# Mutating an antibody Fv against an Ahrensia Zn-dependent protease

The target was a Zn-dependent protease from Ahrensia, or possibly one domain of it.

Target sequence: MAIEDTTKDWADRFAPDITTLEGIAHLAYAALPQEFRTLTANVPIHISEFPSEDITDDLGLESPFDILGLFEGEGASGKWTPGKKSSGNKLTLFRRAILDYWCENDETLHDIITHIIINELGMHYGLSEIQIADIENALD

Starting Fv, numbered sequentially along each chain: VH: QVQLQQSGAELVKPGASVKISCKASGYTFTDYYINWVKQRPGKGLEWIGQILPGFDKVNYNGKFKGKATLTADKSSSTAYMQFSSLTSEDSAVYFCARIYEDDPRAMAYWGQGTTLTVSS VL: DIQMTQTTSSLSASLGDRVSISCRASQDIYNYLNWYQQKPDGTVKLLIHYASNLASGVPSRFSGSGFGTDYSLTITNLEQEDIATYFCQQTDSNSYTFGAGTKLEIK

The predicted pose of the binder on its target:
Amino acid sequence: MAIEDTTKDWADRFAPDITTLEGIAHLAYAALPQEFRTLTANVPIHISEFPSEDITDDLGLESPFDILGLFEGEGASGKWTPGKKSSGNKLTLFRRAILDYWCENDETLHDIITHIIINELGMHYGLSEIQIADIENALD
Amino acid sequence: QVQLQQSGAELVKPGASVKISCKASGYTFTDYYINWVKQRPGKGLEWIGQILPGFDKVNYNGKFKGKATLTADKSSSTAYMQFSSLTSEDSAVYFCARIYEDDPRAMAYWGQGTTLTVSS
Amino acid sequence: DIQMTQTTSSLSASLGDRVSISCRASQDIYNYLNWYQQKPDGTVKLLIHYASNLASGVPSRFSGSGFGTDYSLTITNLEQEDIATYFCQQTDSNSYTFGAGTKLEIK
Repeated sequence: MAIEDTTKDWADRFAPDITTLEGIAHLAYAALPQEFRTLTANVPIHISEFPSEDITDDLGLESPFDILGLFEGEGASGKWTPGKKSSGNKLTLFRRAILDYWCENDETLHDIITHIIINELGMHYGLSEIQIADIENALD
Repeated sequence: QVQLQQSGAELVKPGASVKISCKASGYTFTDYYINWVKQRPGKGLEWIGQILPGFDKVNYNGKFKGKATLTADKSSSTAYMQFSSLTSEDSAVYFCARIYEDDPRAMAYWGQGTTLTVSS
Repeated sequence: DIQMTQTTSSLSASLGDRVSISCRASQDIYNYLNWYQQKPDGTVKLLIHYASNLASGVPSRFSGSGFGTDYSLTITNLEQEDIATYFCQQTDSNSYTFGAGTKLEIK
């Protein structure tokens, strides 16, 4: 019953939209360790289709598909990452690149988004590669 | 149970300073932000800032930078908000509030409020 | 600063009614929107976080919805204890801001 319905369900579905990815990102973040969430509490997570042309130019990207996520702001170091933003800290996830990666890899959207969040926020809030790996391993 | 017990009402003169306390219990004080919120009749609610006691990390609303000072005493599990150079515009009820376990951007546990009256 | 507008300052309804309270942001806030209840005695309670997530211990007759700049709090089967002022709050920016509040009265 449920297995055969899955095939017909996909025939009538559209790709996950921005709202769907926002929900996944929120759930993925909520599942992270409390200490990490408190540390990174001032970073909203946004979903966009692609990086803006300004971001693409600033990073020297050849394609808007080249990045899955981007942290903007000071983080813990006080140094701005891309551009001259004054609006505070923000992590943007890029839907089209994420979906492209999802199509090419044997991973769920939840796991892909979780890994982007941990690595982007961890790096900019001073976590070591070992600390980041520990967070990722604890989720498994 | 998480509880935040605020200090009592204050009546002060313009130009003075005041320090309002928020004593926390029922959880590990150093692990969660305490937020401070101002409420004036007709002006609604204003976020003043937040402090993470374990890291002595403070984030301020720019409107209150230089006006409010947020501190915490870990040994007494008490957060403080100090105002300087008080004016009548500072007359309000002030709340402390701890963040929600499931969402650090939400304020789930509120103190009872402290009424501050600034008058000559 | 992101301005949050609750155009209805007060509203009156009967027990058992369904009401909705609107909140509009001056720019996209990406579902970083909370709802709070302040009782007449001044006590404040978190109802909804992240636009639609019900906070622990809050009755299911409360629900939140919306996206972008337009958000709503819906209360069904109104009860006497629902007499309160309801505030929305955005947390997308690093300077959180609140709506002016909507006072709910039961006739």

All structures were generated by a model, and all effects on binding were predicted from them rather than measured.

## 1. Heavy-chain D103N

Heavy-chain D103, in CDR-H3, only grazed target H26 and R37. After its mutation to asparagine, predicted affinity fell sharply relative to the starting design, which remained the template (the best design so far).

The variant could not be placed reliably on the target. Asparagine has roughly the shape of aspartate without its charge, so a negative charge near target R37 may have mattered, or the aspartate may have supported the loop.

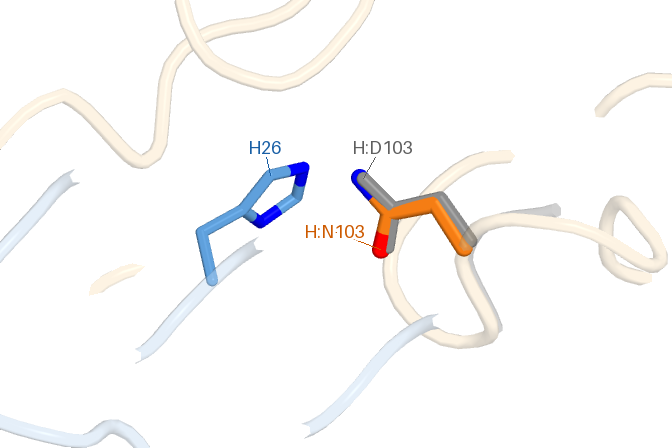
Heavy-chain D103N near target H26, with the old side chain in gray, the new one in orange and the target in blue. The close-ups each come from a single predicted structure, whose polar contacts are dashed; the discussion ignores those that don't recur across predictions.

## 2. Heavy-chain Y33I

Heavy-chain Y33, in CDR-H1, rested against target T38 and A41. Introducing isoleucine improved predicted binding, and this variant became the template.

Isoleucine kept the contact with T38 and gave up A41. A compact, branched side chain may have fitted the threonine better than a ring did, although the contacts alone did not explain the gain.

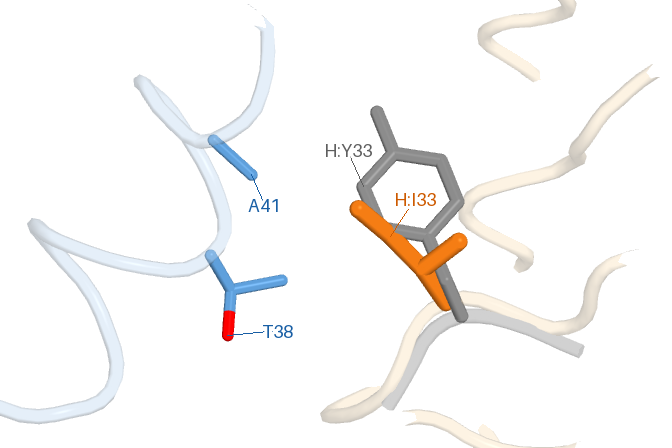
Heavy-chain Y33I beside target T38 and A41.

## 3. Heavy-chain K57Q

Heavy-chain K57, in CDR-H2, made only marginal contact with target N42. The K57Q variant's predicted affinity sank far below that of the template, so lysine stayed.

No dependable binding arrangement emerged. The acidic target may have favored a positive charge here, but so faint a contact could not account for the size of the loss.

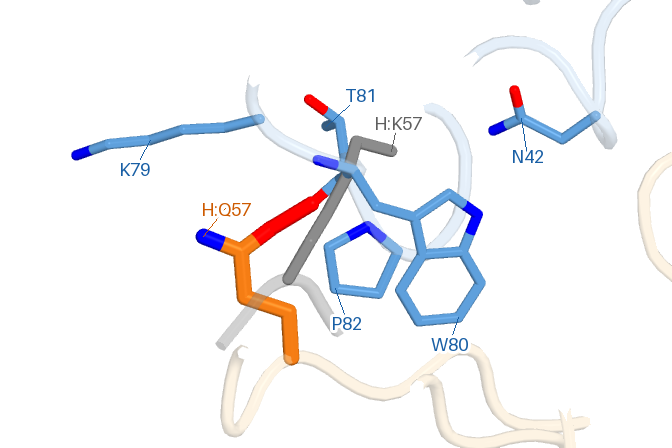
Heavy-chain K57Q with target N42 and the stretch from K79 to P82.

## 4. Light-chain Y50V

Light-chain Y50, in CDR-L2, lay against H26 on a target helix. With valine in its place, the Fv was predicted to bind far more loosely, and the mutation was dropped.

The modelled placement was too uncertain to assign new contacts. Tyrosine offers histidine a broad aromatic surface, which the much shorter valine probably could not replace.

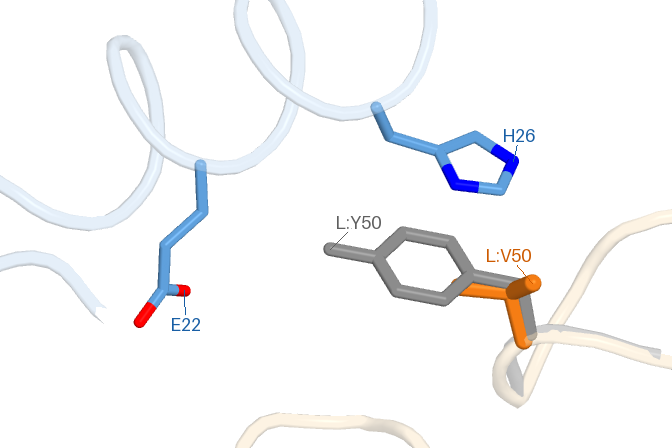
Light-chain Y50V superimposed on the template's pose, with target E22 and H26.

## 5. Heavy-chain D31F

Heavy-chain D31, in CDR-H1, hydrogen-bonded through its backbone to target Q34 and T38. With phenylalanine there, the Fv was predicted to be a comparable binder to the template, which was retained.

The backbone bond to T38 survived and the one to Q34 did not. The ring found no steady packing partner, which may be why the extra hydrophobic surface brought no benefit.

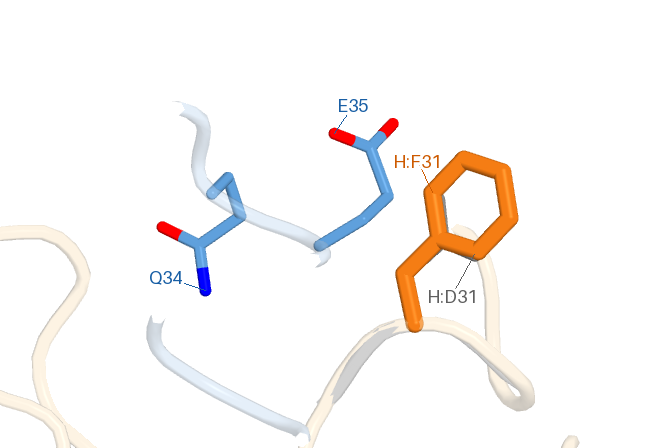
Heavy-chain D31F beside target Q34 and E35.

## 6. Heavy-chain P104E

Heavy-chain P104, in CDR-H3, sat against target R37 and A41. Following mutation to glutamate, computed affinity stayed about level with the template, and proline was kept.

Glutamate preserved both contacts and added a salt bridge to R37. The cost of desolvating the charges, or of losing proline's rigidity, may have cancelled what the ion pair offered.

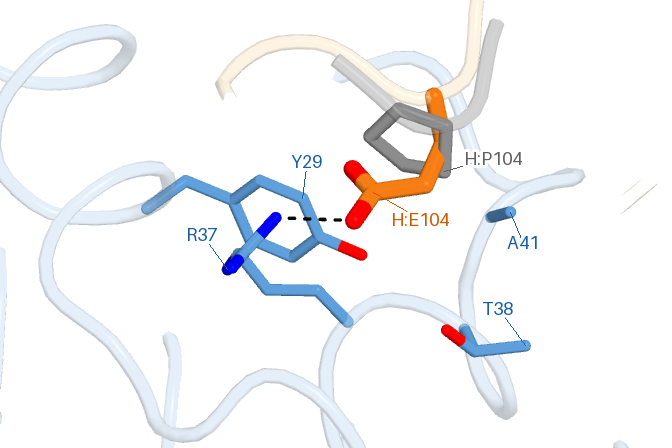
Heavy-chain P104E among target Y29, R37, T38 and A41.

## 7. Heavy-chain D31I

The template still had heavy-chain D31, with its backbone bonds to target Q34 and T38. Putting isoleucine there gave an improvement in predicted binding, and D31I joined Y33I in the template.

Like phenylalanine, isoleucine kept only the T38 bond, but it also packed against target E35. Both mutations removed a negative charge near that glutamate, so charge relief alone was an unlikely explanation. The branched side chain probably fitted the helix surface better.

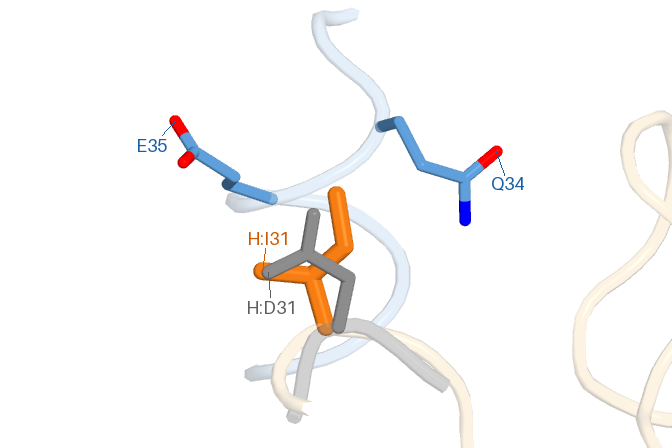
Heavy-chain D31I beside target Q34 and E35.

## 8. Light-chain N94G

Light-chain N94, in CDR-L3, brushed target N42, S87, G88 and N89. The N94G variant's affinity was predicted to stay close to the template's, and it was not carried forward.

Glycine made no lasting contact with the target, while light-chain N31 gained a hydrogen bond to target E22. The asparagine side chain at position 94 apparently contributed little.

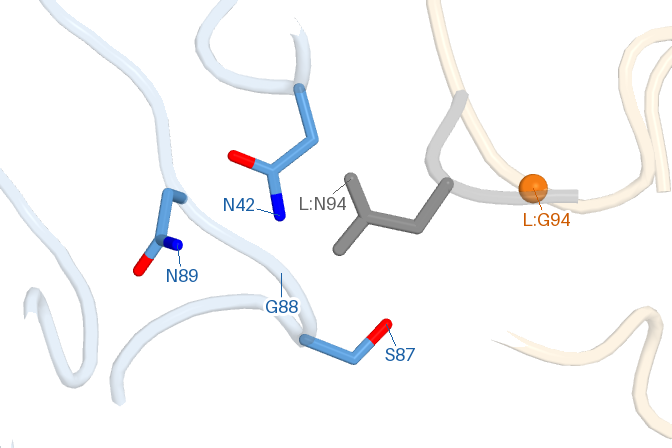
Light-chain N94G with target N42, S87, G88 and N89.

## 9. Heavy-chain L52I

Heavy-chain L52, in CDR-H2, packed against target T38. Once isoleucine replaced it, the Fv was predicted to bind more tightly, and the template now carried heavy-chain D31I/Y33I/L52I.

The T38 contact remained. Elsewhere, heavy-chain I31 gained packing against target Q34, and light-chain N31 formed a hydrogen bond to target E22. Moving the side-chain branch closer to the backbone may have let the whole Fv seat better. The E22 bond had also appeared with light-chain N94G without a benefit, so it was probably not the sole cause.

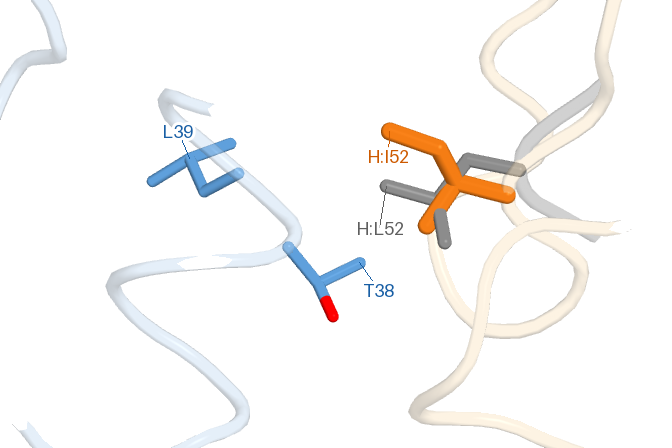
Heavy-chain L52I beside target T38 and L39.

## 10. Light-chain Y30L

Light-chain Y30, in CDR-L1, leaned on H46 in a target strand. The Fv with leucine there was a far weaker predicted binder than the template and was set aside.

Leucine still reached H46, and light-chain N94 gained hydrogen bonds to the backbone of target N42 and N89. However, heavy-chain I31 lost its packing on target Q34, heavy-chain I52 lost target T38, and light-chain N31 lost target E22. These distant changes suggested that the tyrosine had helped set the orientation of the Fv.

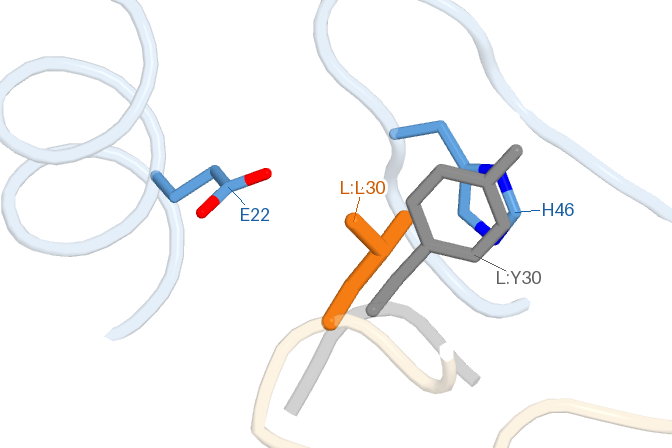
Light-chain Y30L with target E22 and H46.

## 11. Light-chain D92Y

Light-chain D92, in CDR-L3, formed a hydrogen bond with target H46. Predicted affinity decreased after mutation to tyrosine, so the template kept aspartate.

Tyrosine also hydrogen-bonded to H46 and packed against it and target P44. Heavy-chain F55 and R105 picked up contacts with target E35 and N42, respectively. The added contacts did not explain the decline, though a small carboxylate may have been a better partner for histidine than a bulky, neutral phenol.

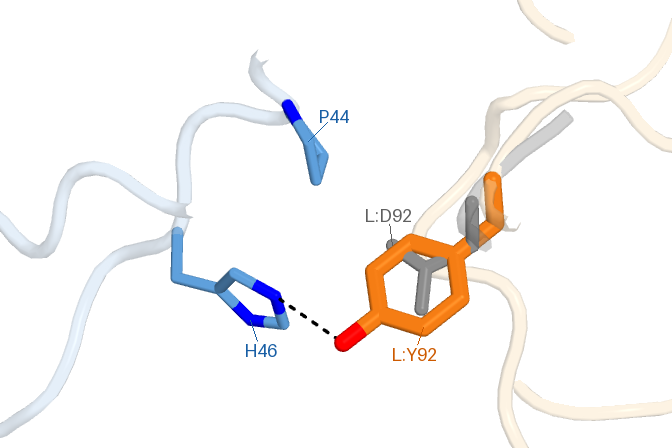
Light-chain D92Y beside target P44 and H46.

## 12. Light-chain N94K

In the current template, light-chain N94 only skimmed target N42, G88 and N89. Introducing lysine produced no clear shift in predicted binding, and the template was unchanged.

Lysine made just a glancing contact with G88. With asparagine, glycine and lysine all faring similarly, this position seemed to lie on a tolerant edge of the interface.

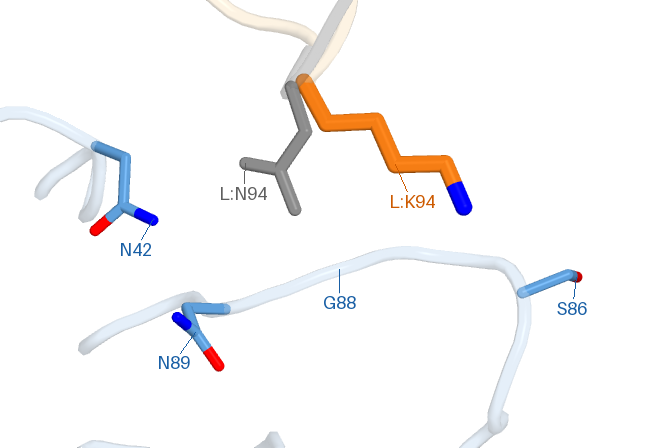
Light-chain N94K with target N42, S86, G88 and N89.

## 13. Heavy-chain I99L

Heavy-chain I99, in CDR-H3, lightly touched target Q34 and T38. The I99L variant's computed affinity stayed roughly level with the template's, so isoleucine remained.

Leucine touched the same residues just as lightly, while heavy-chain I31 lost its packing on Q34. Either isomer seemed able to fill this space.

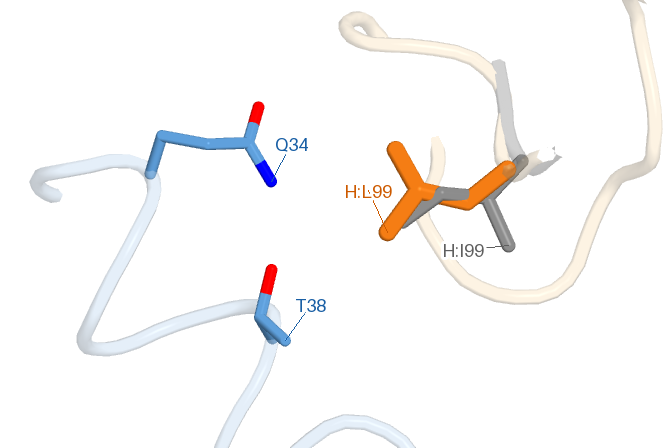
Heavy-chain I99L near target Q34 and T38.

## 14. Heavy-chain Y32E

Heavy-chain Y32, in CDR-H1, lay against target Q34. With glutamate substituted, the Fv was expected to bind more loosely than the template, and the mutation was not kept.

Glutamate still packed against Q34 and added a hydrogen bond to it. That bond probably did not repay the loss of the aromatic surface, and a negative charge near target E35 may have added a penalty.

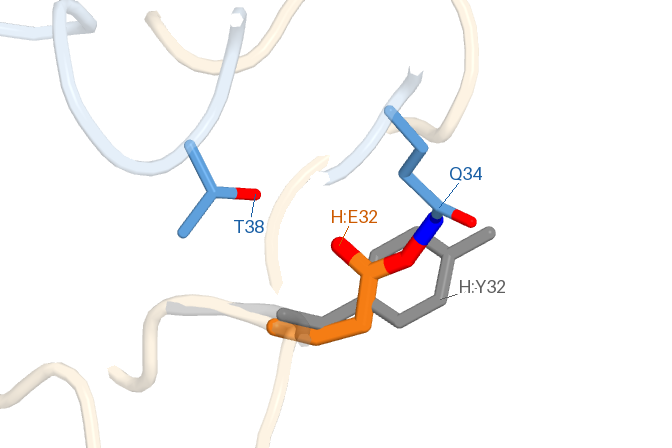
Heavy-chain Y32E with target Q34 and T38.

## The final design and what the target favored

The best design carried heavy-chain D31I/Y33I/L52I. It was predicted to bind far better than the starting Fv, and its interface was modelled with confidence.

Final sequence: VH: QVQLQQSGAELVKPGASVKISCKASGYTFTIYIINWVKQRPGKGLEWIGQIIPGFDKVNYNGKFKGKATLTADKSSSTAYMQFSSLTSEDSAVYFCARIYEDDPRAMAYWGQGTTLTVSS VL: DIQMTQTTSSLSASLGDRVSISCRASQDIYNYLNWYQQKPDGTVKLLIHYASNLASGVPSRFSGSGFGTDYSLTITNLEQEDIATYFCQQTDSNSYTFGAGTKLEIK

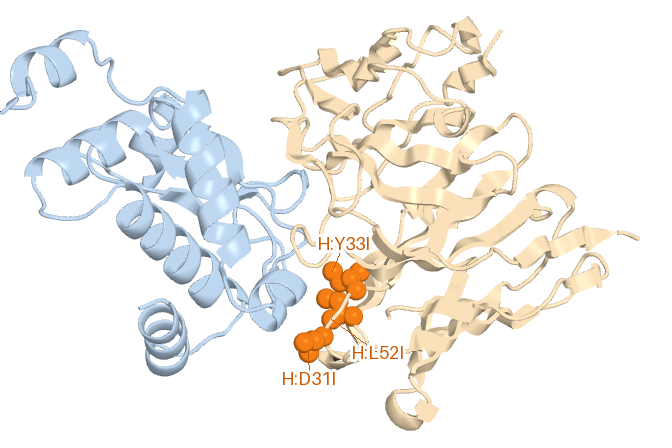
The final complex, with the target in pale blue, the Fv in pale orange and the side chains that differ from the start as orange spheres.

The predictions favored compact, branched hydrophobic side chains against the target helix bearing Q34, E35 and T38. Isoleucine did best among the residues tried at heavy-chain 31, 33 and 52, while heavy-chain 32 preferred tyrosine to glutamate. In CDR-H3, heavy-chain P104 rested on target Y29 and A41. Heavy-chain E101 bonded through its backbone to target R37, and heavy-chain R105 engaged target A41 and P44, though neither was varied.

On the light chain, the predictions favored tyrosines against the target histidines, Y50 on H26 and Y30 on H46, with the small, acidic D92 also bonding to H46. Light-chain N31, Y32 and N53, all left untested, added hydrogen bonds to target E22, the I45 backbone and H26, respectively. Light-chain 94 and heavy-chain 99 and 104 tolerated the mutations tried, without gain.

The predictions argued against swapping light-chain Y30 or Y50 for smaller aliphatic residues, putting a bulky ring at light-chain 92, or neutralizing heavy-chain D103 or K57, however marginal those two looked. They rewarded aliphatic packing around target T38 more reliably than an extra hydrogen bond or salt bridge.